Engineer: The target is the RNA-binding protein KhpA from a Deltaproteobacteria bacterium: MQPGNRAIDLLGFIARGLVSRPEEISIEQVEDERGRLLRLKVAPSDLGMVIGREGATATAIRAVLTAATANEINARLDIVD

The starting design is a 92-residue minibinder: MAKSRELAREILKEYNKAVREAAKRMEKTVREHFPEYRDNPEKEKRVKKGIKDIEKGNKQIMREYVERHAEDEGLVEKYRKRVERLRRFLKQ

This is the structural model for those sequences.
């Protein structure tokens, strides 16, 4: 894992465990007025697995990232296609 | 018809087993690489719950999709390939 990018590494690891096309995963860090935002891109066929019913899986991913990475991310995760 | 439904049930069992193993792998990885959360019982509880919710979410989506297509043997076999790809992830 890269020092200073633990949230990106953890998100990548989680995503690889959820998708069937790991080669299509990309993670972009975006800076905006609220701070650091992560954008996870996956293959369109994998969106349902990552988002989950009513967004429940995405919410769970955010919770893991927030709890595990304390001061690096504050549940600011977008899942895009 | 009975053959297709039986195949769908088999695929769901294989998928659920693989997803459970992936969830165990995720928890192990978080514990090994983010030891700071273990000193906080509330954060440890939230990580465990979050990983369990990820597991539940994946099982639910796959179940709904396979059940929707349970009578189409060709589509059911596509989901067997998804199980194989998940198992490949677990080998790493």
């Amino acid at each position: 894992m890269q020092p200073g990018n633990r949230a990106i590494d953890l998100l990548g690891f989680i995503a690889r465990g959820l998708v069937s096309r790991p080669e299509e995963i990309s993670i972009e860090q975006v800076e905006d007025e609220r701070g650091r935002l992560l954008r996870l891109k996956v293959a369109p066929s994998d969106l349902g697995m990552v988002i989950g019913r009513e967004g429940a899986t995405a919410t769970a991913i955010r919770a893991v990232l927030t709890a595990a990475t304390a001061n690096e991310i504050n549940a600011r995760l977008d899942i895009v296609d | 018809m009975a053959k297709s439904r039986e195949l769908a049930r088999e695929i769901l069992k294989e998928y659920n087993k693989a997803v459970r193993e992936a969830a165990k792998r995720m928890e192990k990885t978080v514990r090994e690489h983010f030891p700071e959360y273990r000193d906080n019982p509330e954060k440890e509880k939230r990580v465990k719950k979050g990983i369990k919710d990820i597991e539940k979410g994946n099982k639910q989506i796959m179940r709904e999709y396979v059940e929707r297509h349970a009578e189409d043997e060709g589509l059911v076999e596509k989901y067997r390939k998804r199980v194989e790809r998940l198992r490949r992830f677990l080998k790493q």

Where do they meet?

Analyst: The binder covers a largely helical target surface, including the nonpolar Leu10, Phe13, Ile14, Met49 and Ala68, along with Arg6, Arg16 and Arg53. All structures here are modeled, so every effect on binding is a prediction. Each variant is compared with the parent sequence, meaning the best design so far.

Engineer: Does the variant with F34W, I61L and R82H improve binding?

Analyst: No, predicted binding declines sharply. In the binder's loop, Trp34 loses Phe34's contacts with target Ala68 and Thr69. Leu61 loses target Gly52 and Arg53, and His82 gives up the salt bridge to target Asp46. Any of these could contribute.

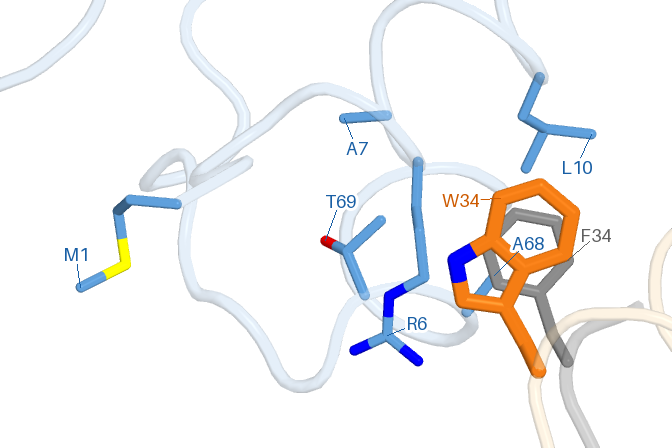
F34W near target Arg6, Leu10, Ala68 and Thr69, with the old side chain gray, the new one orange and target residues blue. These views use one predicted model apiece and draw its polar contacts as dashes; a bond that most other predictions lack is treated as absent in the text.

Engineer: How does R25I look for binding?

Analyst: Very poor; predicted binding deteriorates badly. Both side chains lie against target Phe13 from the binder's first helix, so the contacts don't explain it. Arginine's longer, flexible chain may fit better.

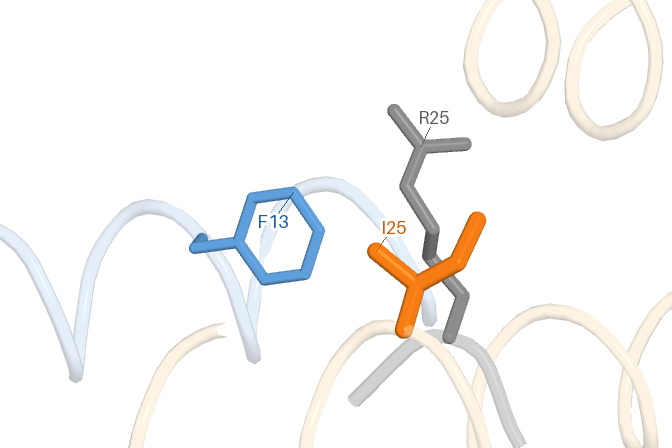
R25I beside target Phe13.

Engineer: Is I54V with M62W and L86P an upgrade or a downgrade?

Analyst: A large predicted downgrade, with no reliable placement of the binder. In the parent sequence, Ile54 touches target Leu18, Ala60 and Ile61, Met62 touches target Met49, and Leu86 touches target Gly17. Proline could disrupt the fourth helix, though the mutations can't be separated.

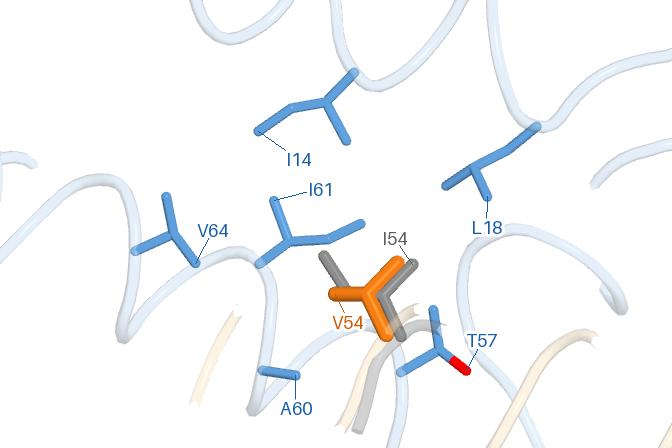
I54V among target Ile14, Leu18, Ala60 and Ile61.

Engineer: Do F34M and F89M together strengthen binding?

Analyst: No, predicted binding falls steeply, and the complex is again uncertain. Phe34 normally nestles by target Leu10 and Ala68, while Phe89 covers target Phe13, Arg16 and Gly17. Flexible methionines may be poor substitutes for flat rings.

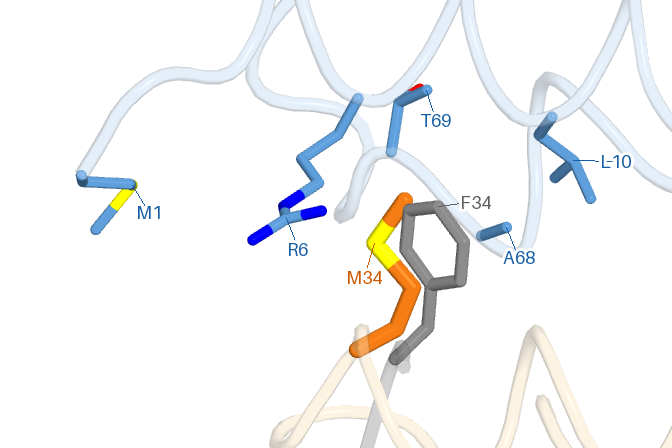
F34M near target Arg6, Leu10, Ala68 and Thr69.

Engineer: How does Q60E with I61V look?

Analyst: Promising: predicted binding improves, making this the parent sequence. On the third helix, Glu60 keeps glutamine's contact with target Arg53, while the smaller Val61 leaves that arginine but retains target Met49 and Gly52. A negative charge near arginine may help, although no new salt bridge appears and neither mutation is isolated.

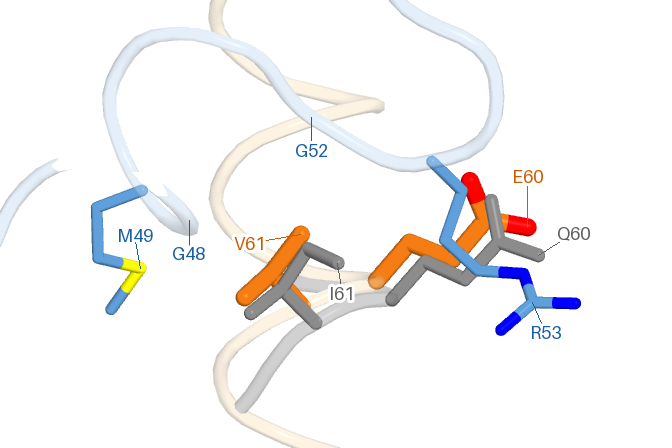
Q60E and I61V beside target Met49, Gly52 and Arg53.

Engineer: Is E64Y with Y65F an upgrade or a downgrade?

Analyst: A major downgrade in the prediction. Binder Glu64's salt bridge to target Arg53 disappears, as does Tyr65's contact with target Met49. Neither replacement engages the target steadily, and the lost charge pairing is a plausible cause.

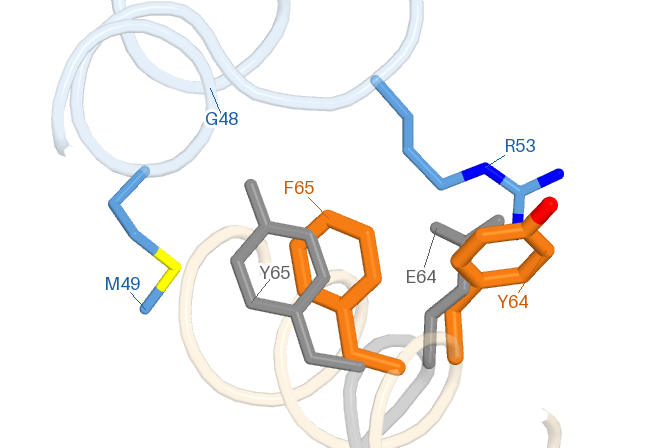
E64Y and Y65F near target Met49 and Arg53.

Engineer: Does M26I with F89W improve on the parent sequence?

Analyst: No, predicted binding is on a par, so neither is kept. Binder Ile26 holds target Ile14 but loses Phe13. Trp89 covers the same target residues as Phe89, suggesting room for a larger ring.

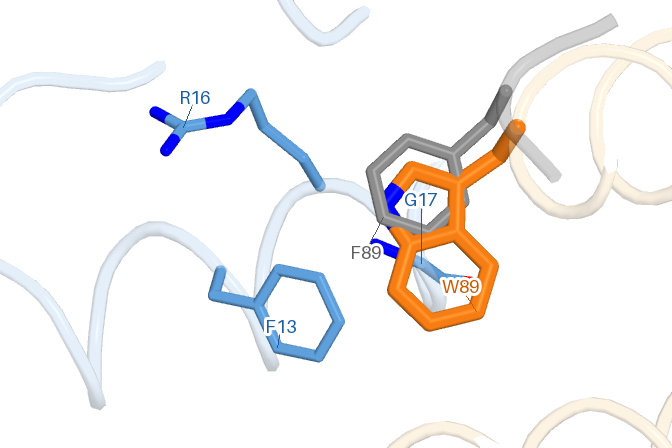
F89W beside target Phe13, Arg16 and Gly17.

Engineer: What about Q92E?

Analyst: Unremarkable, with predicted binding essentially unchanged. The binder's last residue goes from no lasting contact to a salt bridge with target Arg16. A charge pair at a mobile, exposed chain end may be worth little.

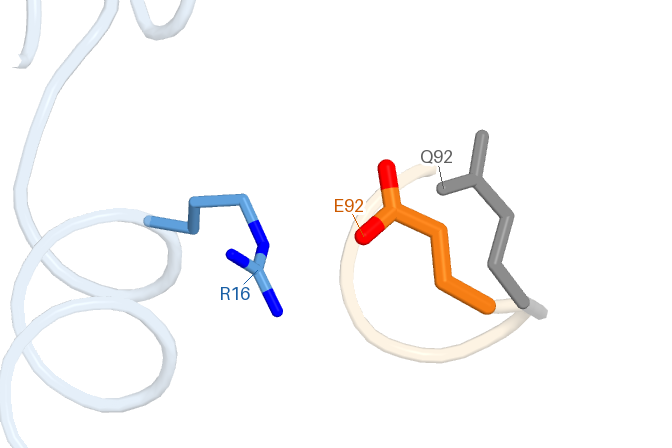
Q92E near target Arg16.

Engineer: Is A22L an upgrade or a downgrade?

Analyst: A predicted upgrade, and the new parent sequence. Ala22, on the first helix, has no stable target contact, whereas leucine reaches target Phe13 and Gly17. Glycine's lack of a side chain leaves space that leucine probably fills, burying more nonpolar surface. Binder Lys43 also gains a hydrogen bond to the target's Ala70 backbone.

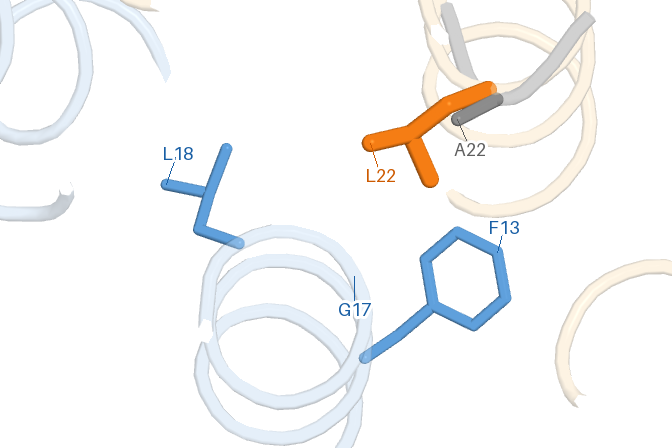
A22L beside target Phe13, Gly17 and Leu18.

Engineer: Does Y15G with F34L help binding?

Analyst: No, predicted binding drops heavily. Phe34 spans target Arg6, Ala7, Leu10, Ala68 and Thr69, but Leu34 retains only Ala68. Binder Tyr15 merely grazes target Met49, though glycine could destabilize its helix. Phe34's replacements have all fared badly, but always alongside other mutations.

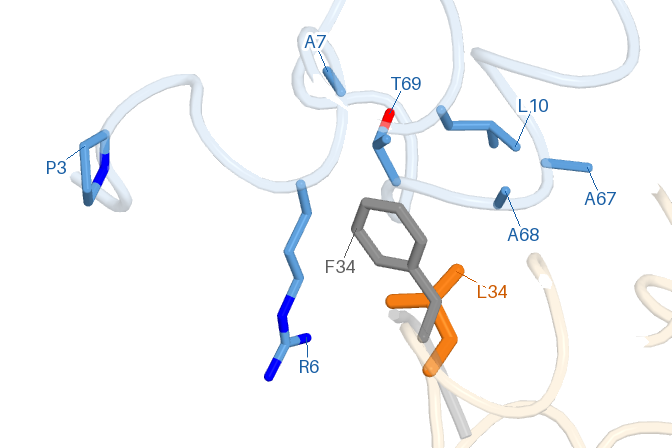
F34L among target Arg6, Ala7, Leu10, Ala68 and Thr69.

Engineer: How does H33L look?

Analyst: Predicted binding stays about level. At the end of the first helix, leucine keeps the backbone hydrogen bond to target Arg6 and the contact with Asp9, while shifting its packing from Arg6 to Leu10. Binder Thr29 loses that same Leu10, so the changes may cancel.

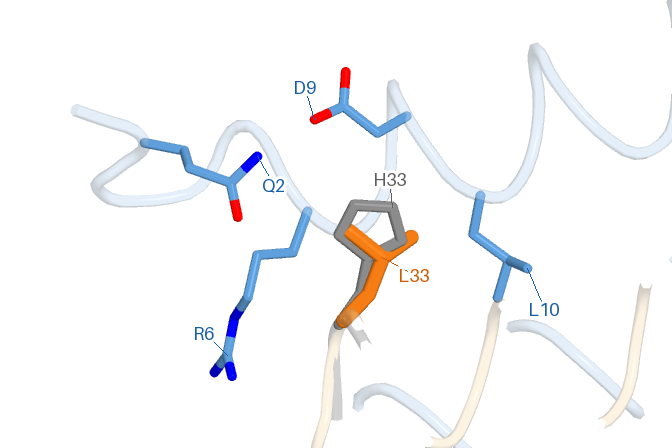
H33L beside target Arg6, Asp9 and Leu10.

Engineer: Is T29V with K43L and R82Q an upgrade or a downgrade?

Analyst: Neither; a sideways move in the prediction. Val29 keeps target Phe13 but loses Leu10. Leu43 trades lysine's hydrogen bond to target Ala70 for added contact with Ala67. Gln82 rests against target Ser20, without arginine's hydrogen bonds to Leu18 and Ser20. The parent sequence stays.

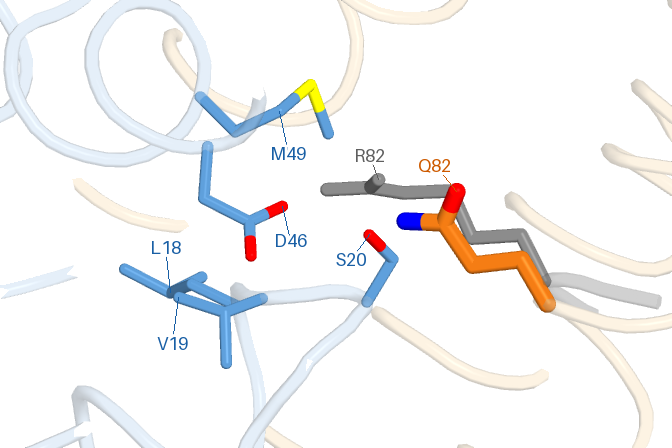
R82Q near target Leu18, Val19 and Ser20.

Engineer: Do M26I, Y65N and F89L improve binding?

Analyst: No, predicted binding is comparable. Ile26 preserves contact with target Phe13 and Ile14, and Asn65 brushes target Met49 where tyrosine has no steady hold. Leu89 keeps only target Arg16, losing Phe13 and Gly17. A new hydrogen bond from binder Asn58 to the target's Met49 backbone may compensate.

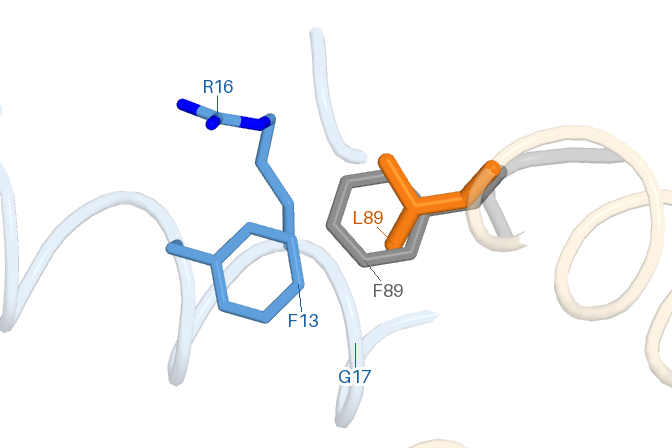
F89L near target Phe13, Arg16 and Gly17.

Engineer: How does K43I with R82N look?

Analyst: Predicted binding is little changed. Ile43 moves from target Ala70 to Ala67, and Asn82 touches target Ser20 without arginine's hydrogen bonds. Binder Asn58 and Arg85 gain hydrogen bonds to the target backbone, perhaps offsetting the losses.

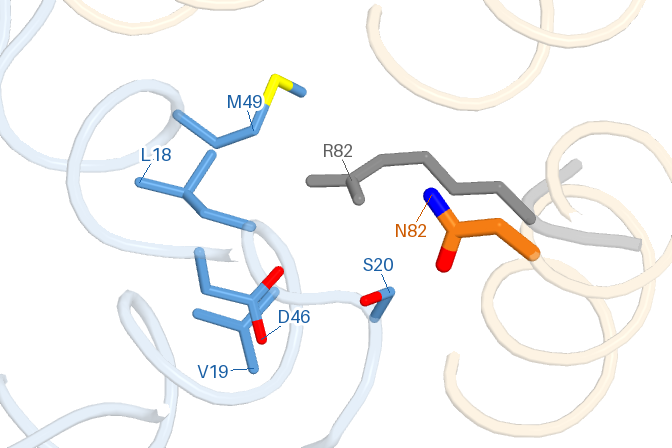
R82N near target Leu18, Val19 and Ser20.

Engineer: Is E36S with K43L and R82Q an upgrade or a downgrade?

Analyst: A predicted upgrade, and all three enter the parent sequence. Glu36, on the second helix, pairs with target Arg6 but sits near the like-charged target Glu72. Ser36 gives up both and hydrogen bonds to target Asn71. Leu43 touches target Ala67 and Ala70, and Gln82 hydrogen bonds to the target's Val19 backbone. K43L and R82Q make no net difference alongside T29V, which points toward E36S without isolating it.

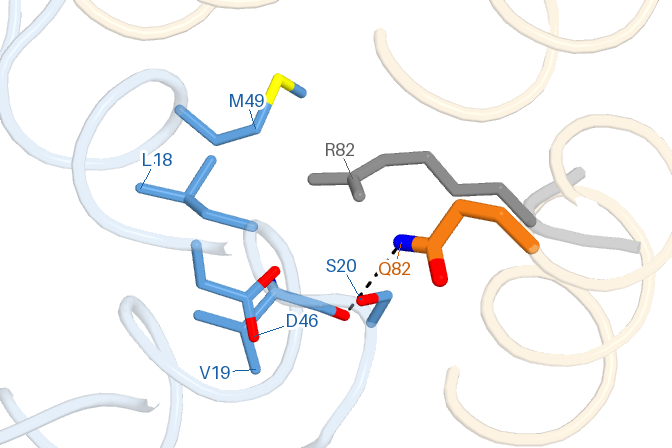
R82Q beside target Leu18, Val19 and Ser20.

Engineer: Does combining H33L, I51A and F89L improve binding?

Analyst: No, predicted binding declines. Leu33 again shifts toward target Leu10, Leu89 loses target Gly17, and binder Ser36 loses a hydrogen bond to target Asn71. Position 51 only skims target Val64 either way. Since H33L and F89L are tolerated in earlier variants, I51A is a suspect, perhaps through looser packing within the binder.

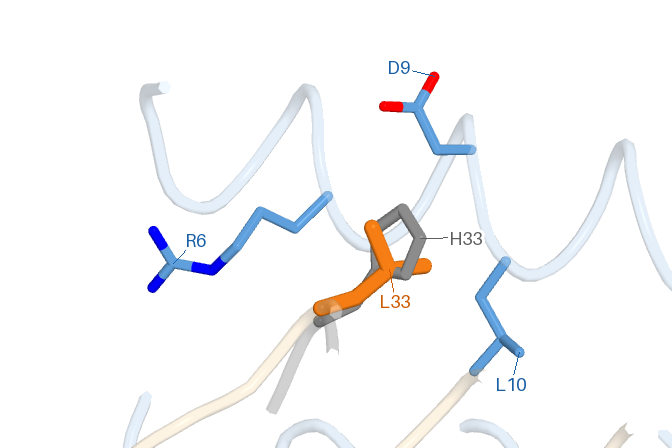
H33L near target Arg6, Asp9 and Leu10.

Engineer: How does L12I with H33L and V61E look?

Analyst: Unremarkable, with predicted binding about the same, so none is kept. Position 12 stays off the interface, and Leu33 picks up target Leu10 as Thr29 loses it. Glu61 retains target Met49 and Gly52, adding Gly48 and a hydrogen bond to the Arg53 backbone. Those extra contacts bring no evident net gain.

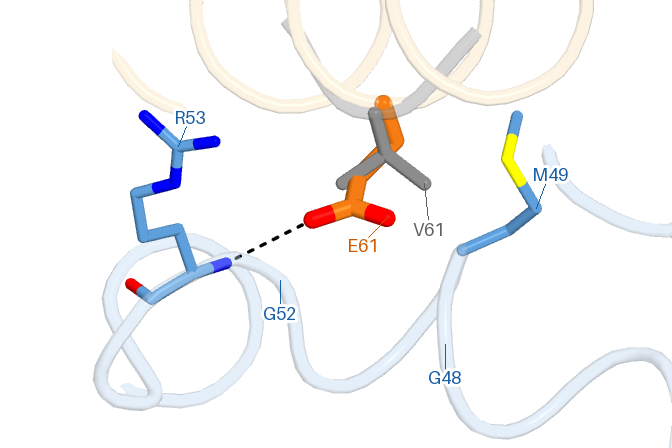
V61E beside target Gly48, Met49, Gly52 and Arg53.

Engineer: Which design comes out best overall?

Analyst: The one carrying A22L, E36S, K43L, Q60E, I61V and R82Q. It has a confidently modeled interface and is predicted to bind far better than the start: MAKSRELAREILKEYNKAVRELAKRMEKTVREHFPSYRDNPELEKRVKKGIKDIEKGNKEVMREYVERHAEDEGLVEKYRKQVERLRRFLKQ

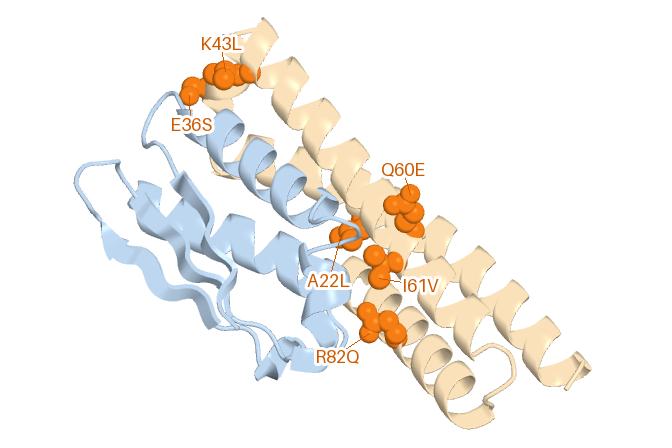
The final complex, with the target pale blue, the binder pale orange and side chains that differ from the start as orange spheres.

Engineer: What does this target want from a binder?

Analyst: The predictions favor nonpolar coverage of target Leu10, Phe13, Ile14 and Gly17, supplied by binder Leu22, Met26, Val30, Leu86 and Phe89. Leu22 is the clearest individual gain. They also favor keeping Arg25 against target Phe13, Phe34 between target Leu10 and Ala68, and Ile54 against target Leu18. Around the edges, they favor acidic residues at binder positions 60 and 64 near target Arg53, and neutral hydrogen bonders at 36 and 82 facing target Asn71 and Val19, although that evidence comes from combined mutations. Binder positions 33, 43, 61 and 89 tolerate some variety.

They argue against isoleucine at binder position 25 and, less directly, against replacing Phe34 or Glu64, shrinking Ile51, placing an acid beside target Glu72, or putting proline or glycine into the binder's helices.